Designing a nanobody against an ABC transporter ATP-binding protein

The target is an ABC transporter ATP-binding protein from the Streptomyces griseus group, possibly a single domain: MDFRCRPGTITALVGASGSGKTTVANLAARLWDVDSGAVRIGGADVRDLGSDRVMGLVTTVHQDVYLFDGTVRFNVTLGRPEATDAEVWAALAAAQCDDMVRALPGGLGHQLADGGSGLSGGQRQRLSIARALLKDSPVLILDEAVAAVDPRTEARIQEALARLVAGRTTVVIAHRLDTVREVDRIVVLAGGAVEAAGTHDELFTTSPTYRALLDTHSTQDVPTV

The starting binder is a nanobody, numbered sequentially like the target: QVQLVESGGGLVQAGGSLRLSCTASGRTFDDYGMAWFRQAPGKERDRVSAIRPSGSGTWYHDSVKGRFTISRDNAKNTVYLQMNSLKPEDTAVYYCAASSRIFFSEESDYDYWGQGTQVTVSS

Backbone model:
């Protein structure tokens, strides 16, 4: 199956399994390699192509944000340590958090500890989006990024994510299927592998697995989250 | 601030065609999902069609599939609704709306709204 995403498009990954972040990351790396013709049929064909090469090609924005001990600048520049302060401030502005960082004691030099526990969840998430903007990976994975958003900061995070997604190949791990009907493509995962891909209308016609995930026969089925 | 201005509404005979346009002010039009809503007299406002920022992901209400086509020209900050084979039940005020969200299937997901343009389809 040829799985190629154009820049600026969104592909949703949907599946019945309670597959974790690691499973989705493995599939995303595998899907990327199919495009290059380096994929071996079946299994873990995306073997280590080089130390950390797959990690340099993919950035994931998680619901649970990891901030390391160190300055705000250190955390934002993890993927591009050579970034100038001007580039860092541009990334923070695009992520809707430059005003928050300017208000912190020491600004970019503000010390974060304990996973950034002195910041709200929405503030930590916007810093992680700035980090992703600056890293500028060709493939972006959004893992439940919208589902845990604090309502009062939801609009700012949505705006930051829209800026991050613009012009990039994006894969979204979808847990609410009624909201993904309008994505550019849907990829159906079953048994750890790609079973089908297409638009909502195509998959609704051609994929029993997709129809079951939508719970369109709802009288006996319990939807899997 | 983003302002949306609709145009192209009017009176048309059943079976005819109209093309609605919605032009956005602002520099970030390319980042917005766009939609057309309509509200007939005495009815709730319903989403008619939607289009992703890329222009490739589209959605249509079942009542208009095959007759209406949404498109966008990001260079002109404009979204279009081509309405063919119009029926009297298509008579409504049509609204353009924009969303800064990644997913925008609900009316509450749209942050910016036009003032609307009247479409009247006579039999």
């Amino acid at each position: 199956m040829d799985f190629r995403c154009r820049p600026g498009t969104i592909t949703a990954l949907v599946g019945a399994s309670g597959s974790g972040k690691t499973t989705v990351a493995n599939l995303a790396a595998r899907l990327w390699d199919v495009d290059s013709g380096a994929v071996r049929i079946g299994g873990a064909d995306v073997r280590d192509l080089g130390s950390d090469r797959v990690m340099g090609l993919v950035t994931t924005v998680h619901q649970d944000v990891y901030l390391f001990d160190g300055t705000v600048r250190f955390n934002v520049t993890l993927g591009r340590p050579e970034a100038t302060d001007a580039e860092v401030w541009a990334a923070l502005a695009a992520a809707q958090c430059d005003d928050m960082v300017r208000a912190l004691p020491g600004g970019l030099g503000h010390q974060l500890a304990d996973g950034g526990s002195g910041l709200s969840g929405g503030q930590r998430q916007r810093l992680s989006i700035a980090r992703a903007l600056l890293k500028d990976s060709p493939v972006l994975i959004l893992d439940e990024a919208v589902a845990a958003v604090d309502p009062r900061t939801e609009a700012r995070i949505q705006e930051a994510l829209a800026r991050l997604v613009a012009g990039r190949t994006t894969v979204v791990i979808a847990h609410r299927l009624d909201t993904v009907r309008e994505v550019d493509r849907i990829v159906v995962l079953a048994g750890g592998a790609v079973e089908a891909a297409g638009t909502h209308d195509e998959l609704f016609t051609t994929s029993p697995t997709y129809r079951a995930l939508l719970d369109t026969h709802s009288t006996q089925d319990v939807p899997t989250v | 601030q983003v302002q949306l201005v609709e145009s192209g509404g009017g009176l048309v005979q059943a079976g005819g065609s109209l093309r609605l346009s919605c032009t956005a002010s602002g520099r970030t039009f390319d980042d917005y999902g766009m939609a057309w809503f309509r509200q007939a007299p005495g009815k709730e406002r319903d989403r008619v069609s939607a289009i992703r920022p890329s222009g490739s992901g589209t959605w249509y209400h079942d009542s208009v599939k095959g007759r209406f086509t949404i498109s966008r020209d990001n260079a002109k900050n404009t979204v279009y609704l081509q309405m063919n084979s119009l029926k009297p039940e298509d008579t409504a005020v049509y609204y353009c709306a924009a969303s800064s969200r990644i997913f925008f299937s609900e009316e509450s997901d749209y942050d910016y709204w036009g003032q609307g343009t009247q479409v009247t389809v006579s039999s």

The site combines hydrophobic and acidic surfaces. In the binder's CDR3 loop, I102 rests against target I10, L161 and V165, with R101 against target Q158 and F103 against target T179. CDR2 meets target E182, V183 and D184, while framework residues R47 and K65 form salt bridges with target E182 and D201, respectively.

Each trial edits the parent, the best design so far. All structures are predicted, and every effect comes from comparing computed interfaces rather than from measurement.

What does E106K do, reversing a CDR3 charge that has no stable target contact? Predicted affinity is much higher, and the edit is kept. K106 has no stable contact either, but I102 gains a backbone hydrogen bond with target Q158, and F104 meets target E182 as W59 leaves it. A positive charge may suit this acidic neighborhood even from a distance.

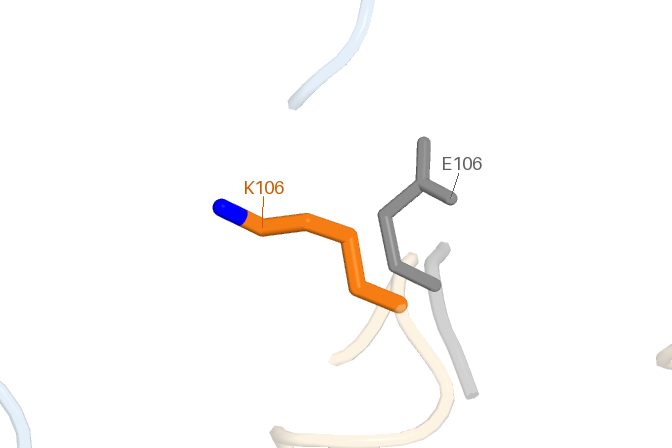
E106K, with no target residue close enough to draw; close-ups show old side chains in gray, new ones in orange and target residues in blue. Each close-up shows one of several predicted models, with close polar atoms joined by dashes; the discussion ignores those that don't recur across predictions.

How does S105R fare, where the CDR3 serine's backbone hydrogen-bonds to target E182? Predicted affinity is lower, so the parent stays. The arginine forms a salt bridge with target D178 and a hydrogen bond with T179, but approaches the target's positive R176. That repulsion, with lost packing by binder F103 and F104, may outweigh the gains.

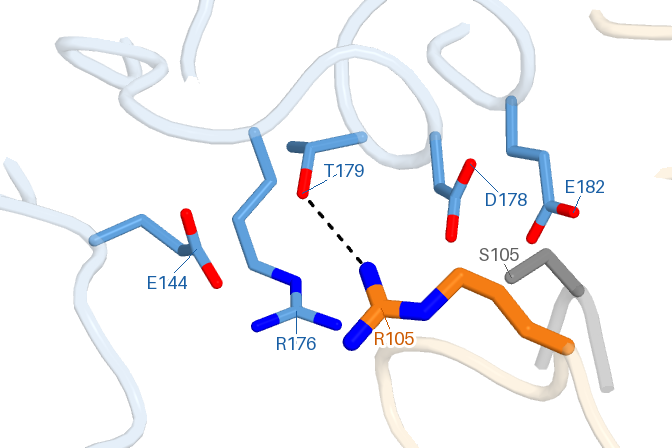
S105R with target R176, D178, T179 and E182.

In CDR2, G57 hydrogen-bonds through its backbone to target D184, so what follows from G57F? Predicted affinity is much lower. The ring lies against target E182, V183 and D184, but the binder shifts, losing R52's packing and S54's bond to target D184. This parent seems to accommodate the bulk poorly.

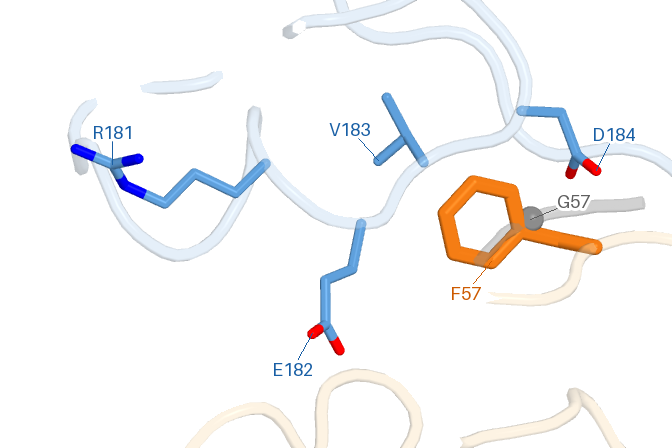
G57F with target E182, V183 and D184.

What about F103L, replacing a CDR3 residue that touches target Q158, V172 and V180 and bonds to Q158 through its backbone? The result is lower predicted affinity. The binder moves, leucine settles against target E144 and T179, and I102 loses target I10. The larger ring probably helps seat the loop.

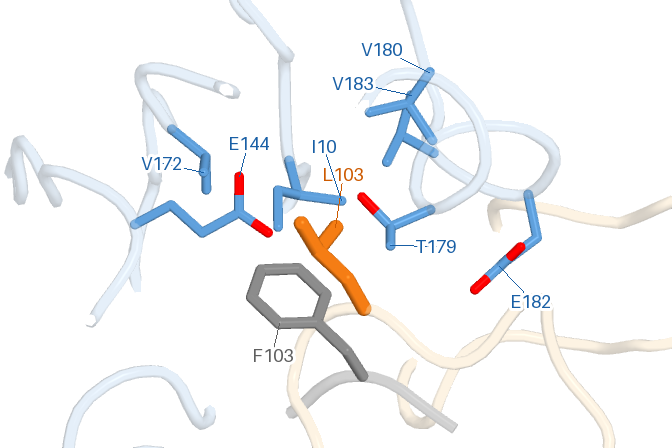
F103L with target E144, V172, T179 and V180.

What happens when S56F, T58D and R101A come together? In CDR2, S56 hydrogen-bonds to target D184 and T58 grazes target E182, while CDR3's R101 lies against target A155 and Q158. Predicted affinity is much lower, and the binder cannot be placed reliably. Lost contacts or an added acid near target E182 could contribute, but the effects cannot be separated.

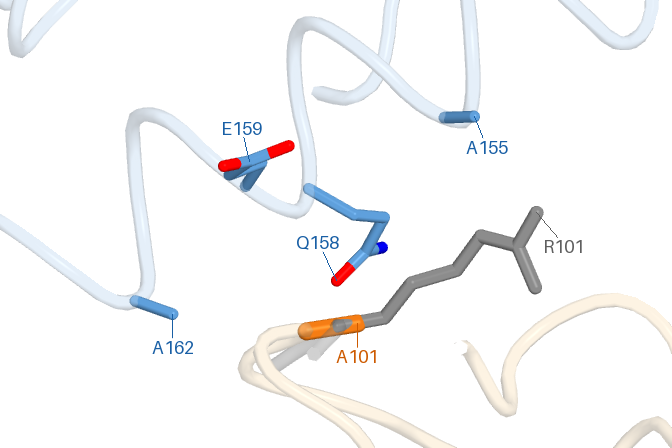
R101A with target A155, Q158, E159 and A162.

And G57F, I102L and S105R together? The backbones of G57 and S105 bond to target D184 and E182, respectively. I102 touches target I10, Q158, L161, A162 and V165 and bonds to the Q158 backbone. Predicted affinity is higher, and all three edits enter the parent.

L102 keeps that backbone bond and the packing with target L161, A162 and V165. F57 covers target E182 through D184, R105 pairs with target D178, and R52 now bonds to the target's E182 backbone. G57F and S105R each lower predicted affinity alone, so their effects appear to depend on context. I102L is not tried alone and cannot take sole credit.

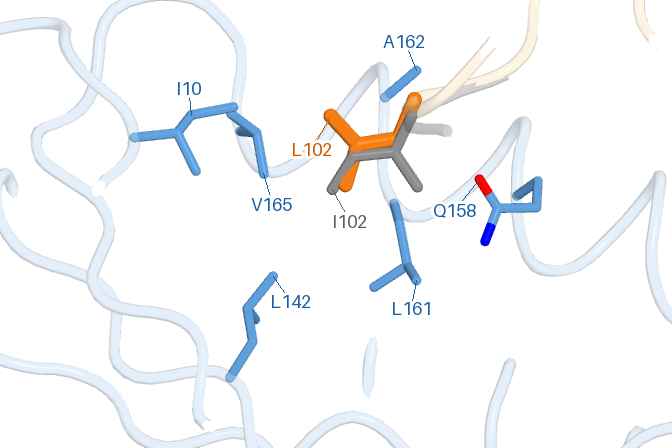
I102L with target I10, Q158, L161, A162 and V165.

What does L102F change, given that leucine sits against target L161, A162 and V165? Predicted affinity is about the same, and leucine stays. The ring keeps the backbone bond to target Q158 and also reaches target I10, L142 and V172. There seems to be room, although binder D111 now nears the target's like-charged E159, which may offset the extra packing.

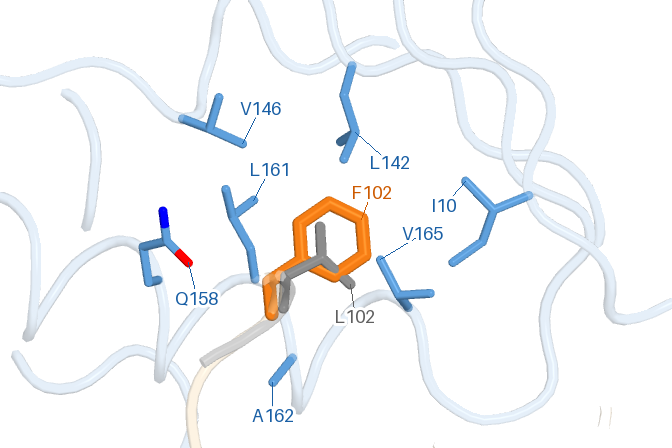
L102F with target I10, L142, L161 and V165.

R105 pairs with target D178 and leans on target E182 and the like-charged R181, so how does R105G turn out? Predicted affinity is essentially unchanged, and the parent keeps arginine. Glycine bonds through its backbone to target E182. The arginine apparently adds little overall, perhaps because attraction and repulsion cancel.

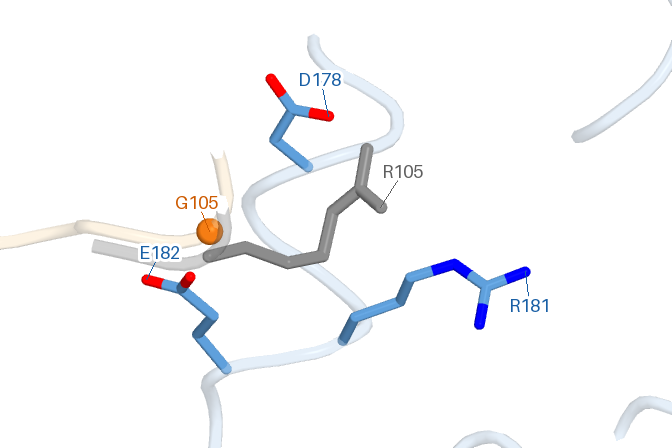
R105G with target D178, R181 and E182.

What comes of L102V, where leucine meets target L161, A162 and V165 and bonds to Q158? Predicted affinity is much lower. Valine touches the same hydrophobic residues, but both it and F103 lack the parent's backbone bonds to target Q158. A shorter side chain, branched close to the backbone, may seat the loop differently.

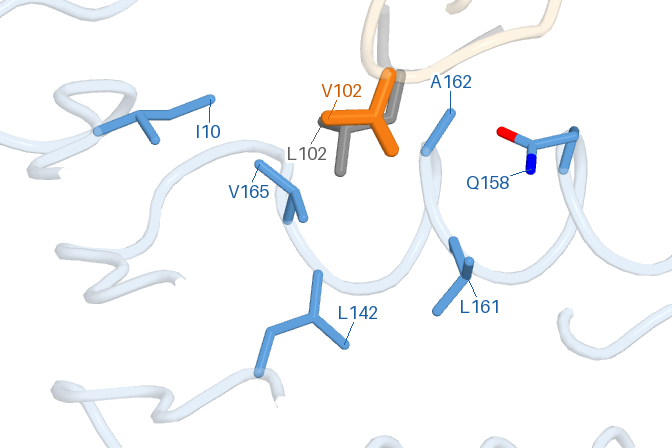
L102V with target Q158, L161, A162 and V165.

With S56 now only brushing target G8 and D184, what is the effect of S56N? Predicted affinity holds about level, so serine remains. Asparagine hydrogen-bonds to the backbone of target G8, which may merely replace a bond to water.

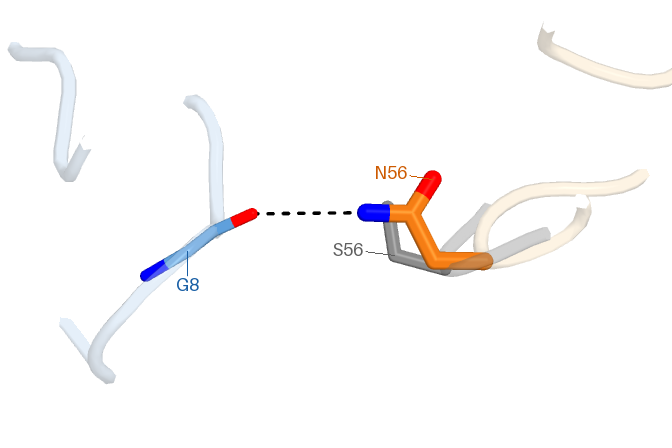
S56N with target G8.

How about R52M, at the CDR2 arginine that bonds to the backbone of target E182? This gives much lower predicted affinity, with no dependable binding arrangement. Methionine offers neither a side-chain hydrogen-bond donor nor a positive charge, and either could matter beside this acidic loop.

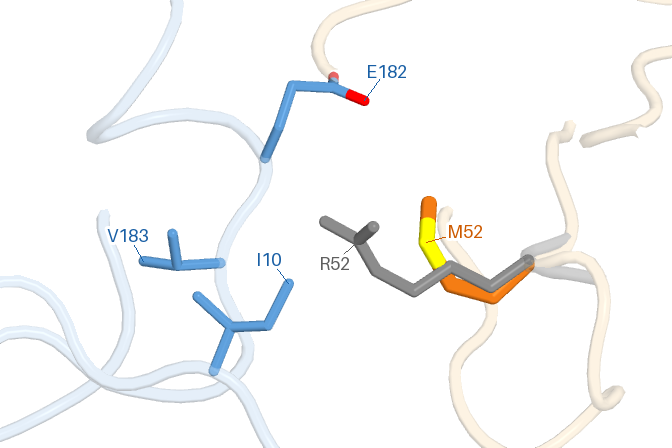
R52M, laid onto the parent's pose, with target I10, E182 and V183.

What does L102P do to the leucine's hold on the target helix running through Q158 and V165? Predicted affinity is much lower, and the binder's placement is uncertain. Proline lacks a backbone NH and restricts loop shape, so it probably disrupts the hydrogen bonding to target Q158.

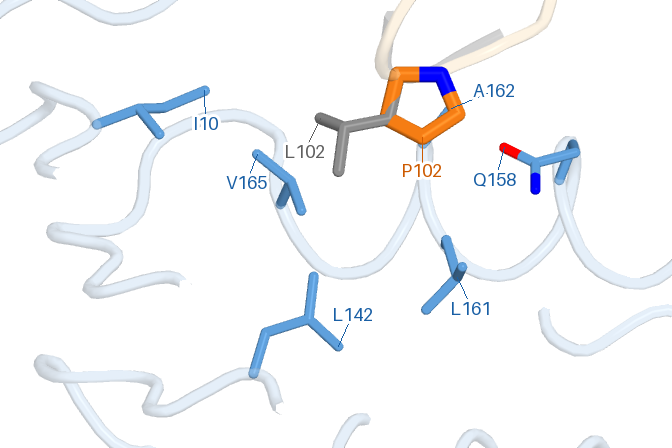
L102P with target Q158, L161, A162 and V165.

How do S56R, R101K and L102I fare as a set? S56 skims target G8 and D184, R101 touches target A155 and Q158, and L102 lies along the same helix. Much lower predicted affinity follows, without a trustworthy pose. Isoleucine serves in earlier parents, which casts some suspicion on the other edits, though none is isolated.

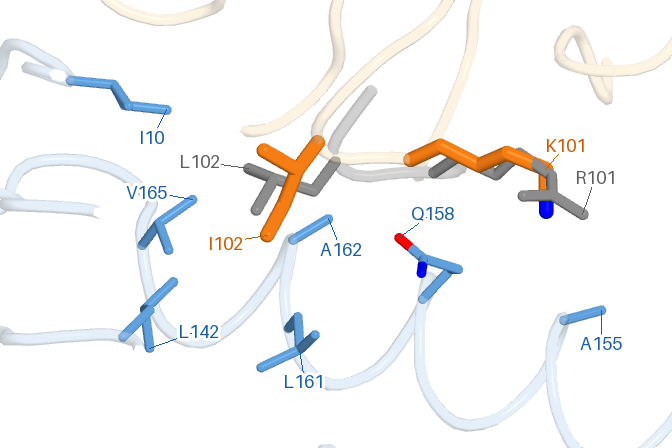
L102I and R101K with target A155, Q158, L161 and V165.

What of Y32L, at a CDR1 position without stable target contact? Predicted affinity is higher, and this becomes the parent. Leucine has no stable contact either. Elsewhere, binder R27 gains a salt bridge with target E159 while nearing target R163, and R105 loses its bridge to target D178. The loops may settle differently, but the contacts do not clearly explain the gain.

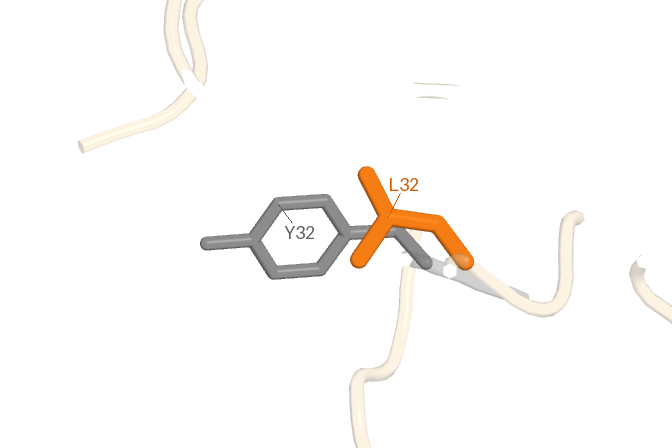
Y32L, with no target residue close enough to draw.

What results from combining R27E, R101H and F103S? R27 pairs with target E159, R101 touches target A155 and Q158, and F103 nestles among target V146, Q158, T179, V180 and V183. Predicted affinity is much lower, and no reliable pose emerges. Losing the ring and placing an acid near target E159 are plausible causes, though neither is tested alone.

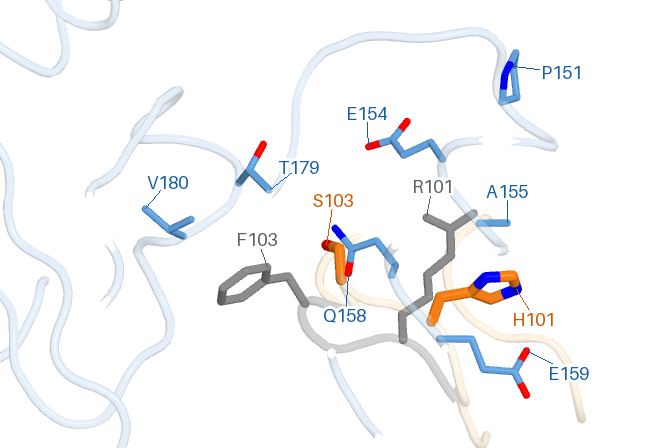
F103S and R101H, laid onto the parent's pose, with target A155, Q158, T179 and V180.

And R101F, at the arginine resting on target A155 and Q158? Predicted affinity is lower, so the parent stands. The ring keeps those neighbors and adds target E159, but R27 loses its bridge to that acid, and binder D111 moves near it. Arginine's charge probably suits this surface better.

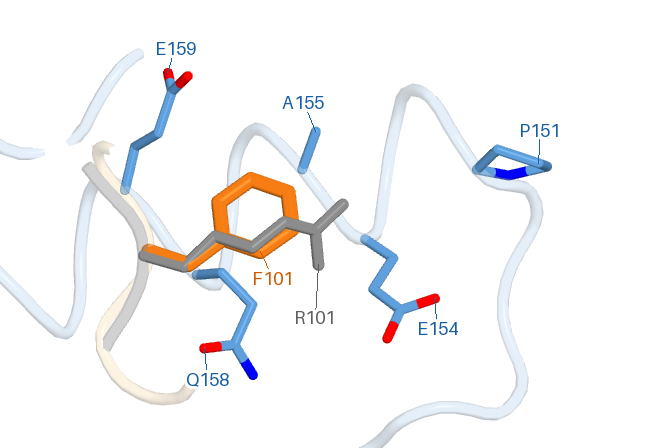
R101F with target A155, Q158 and E159.

The best design carries Y32L, G57F, I102L, S105R and E106K, with a confidently modelled interface and much higher predicted affinity than the start: QVQLVESGGGLVQAGGSLRLSCTASGRTFDDLGMAWFRQAPGKERDRVSAIRPSGSFTWYHDSVKGRFTISRDNAKNTVYLQMNSLKPEDTAVYYCAASSRLFFRKESDYDYWGQGTQVTVSS

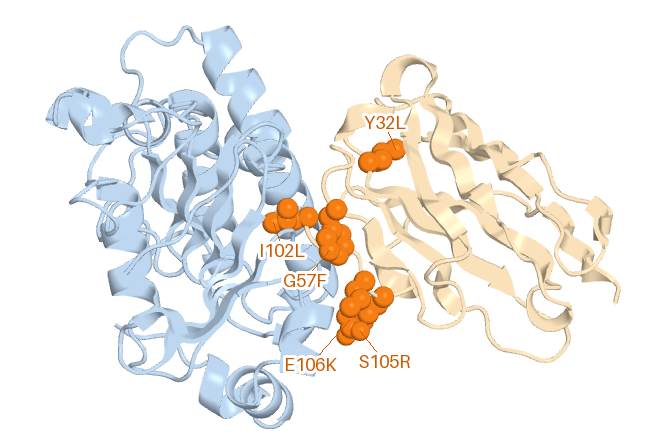
The final complex, with the target pale blue, the binder pale orange and side chains that differ from the start as orange spheres.

The predictions favor a CDR3 that combines hydrophobic packing with backbone bonds to target Q158. That means leucine or phenylalanine at binder position 102, against target L161, A162 and V165, with phenylalanine at 103 and arginine at 101. Valine or proline at 102, leucine at 103 and phenylalanine at 101 are disfavored.

Around this core, the predictions favor positive binder residues facing target acids: R52 and R47 at E182, K65 at D201, and R27 at E159, although R47 and K65 are never varied. Methionine is a poor substitute for R52. Binder position 56 accepts serine or asparagine, and 105 accepts arginine or glycine in the later parent, while F57 is favored only alongside other edits. Lysine at 106 and leucine at 32 both raise predicted affinity without steady contact, so positions outside the interface deserve attention too.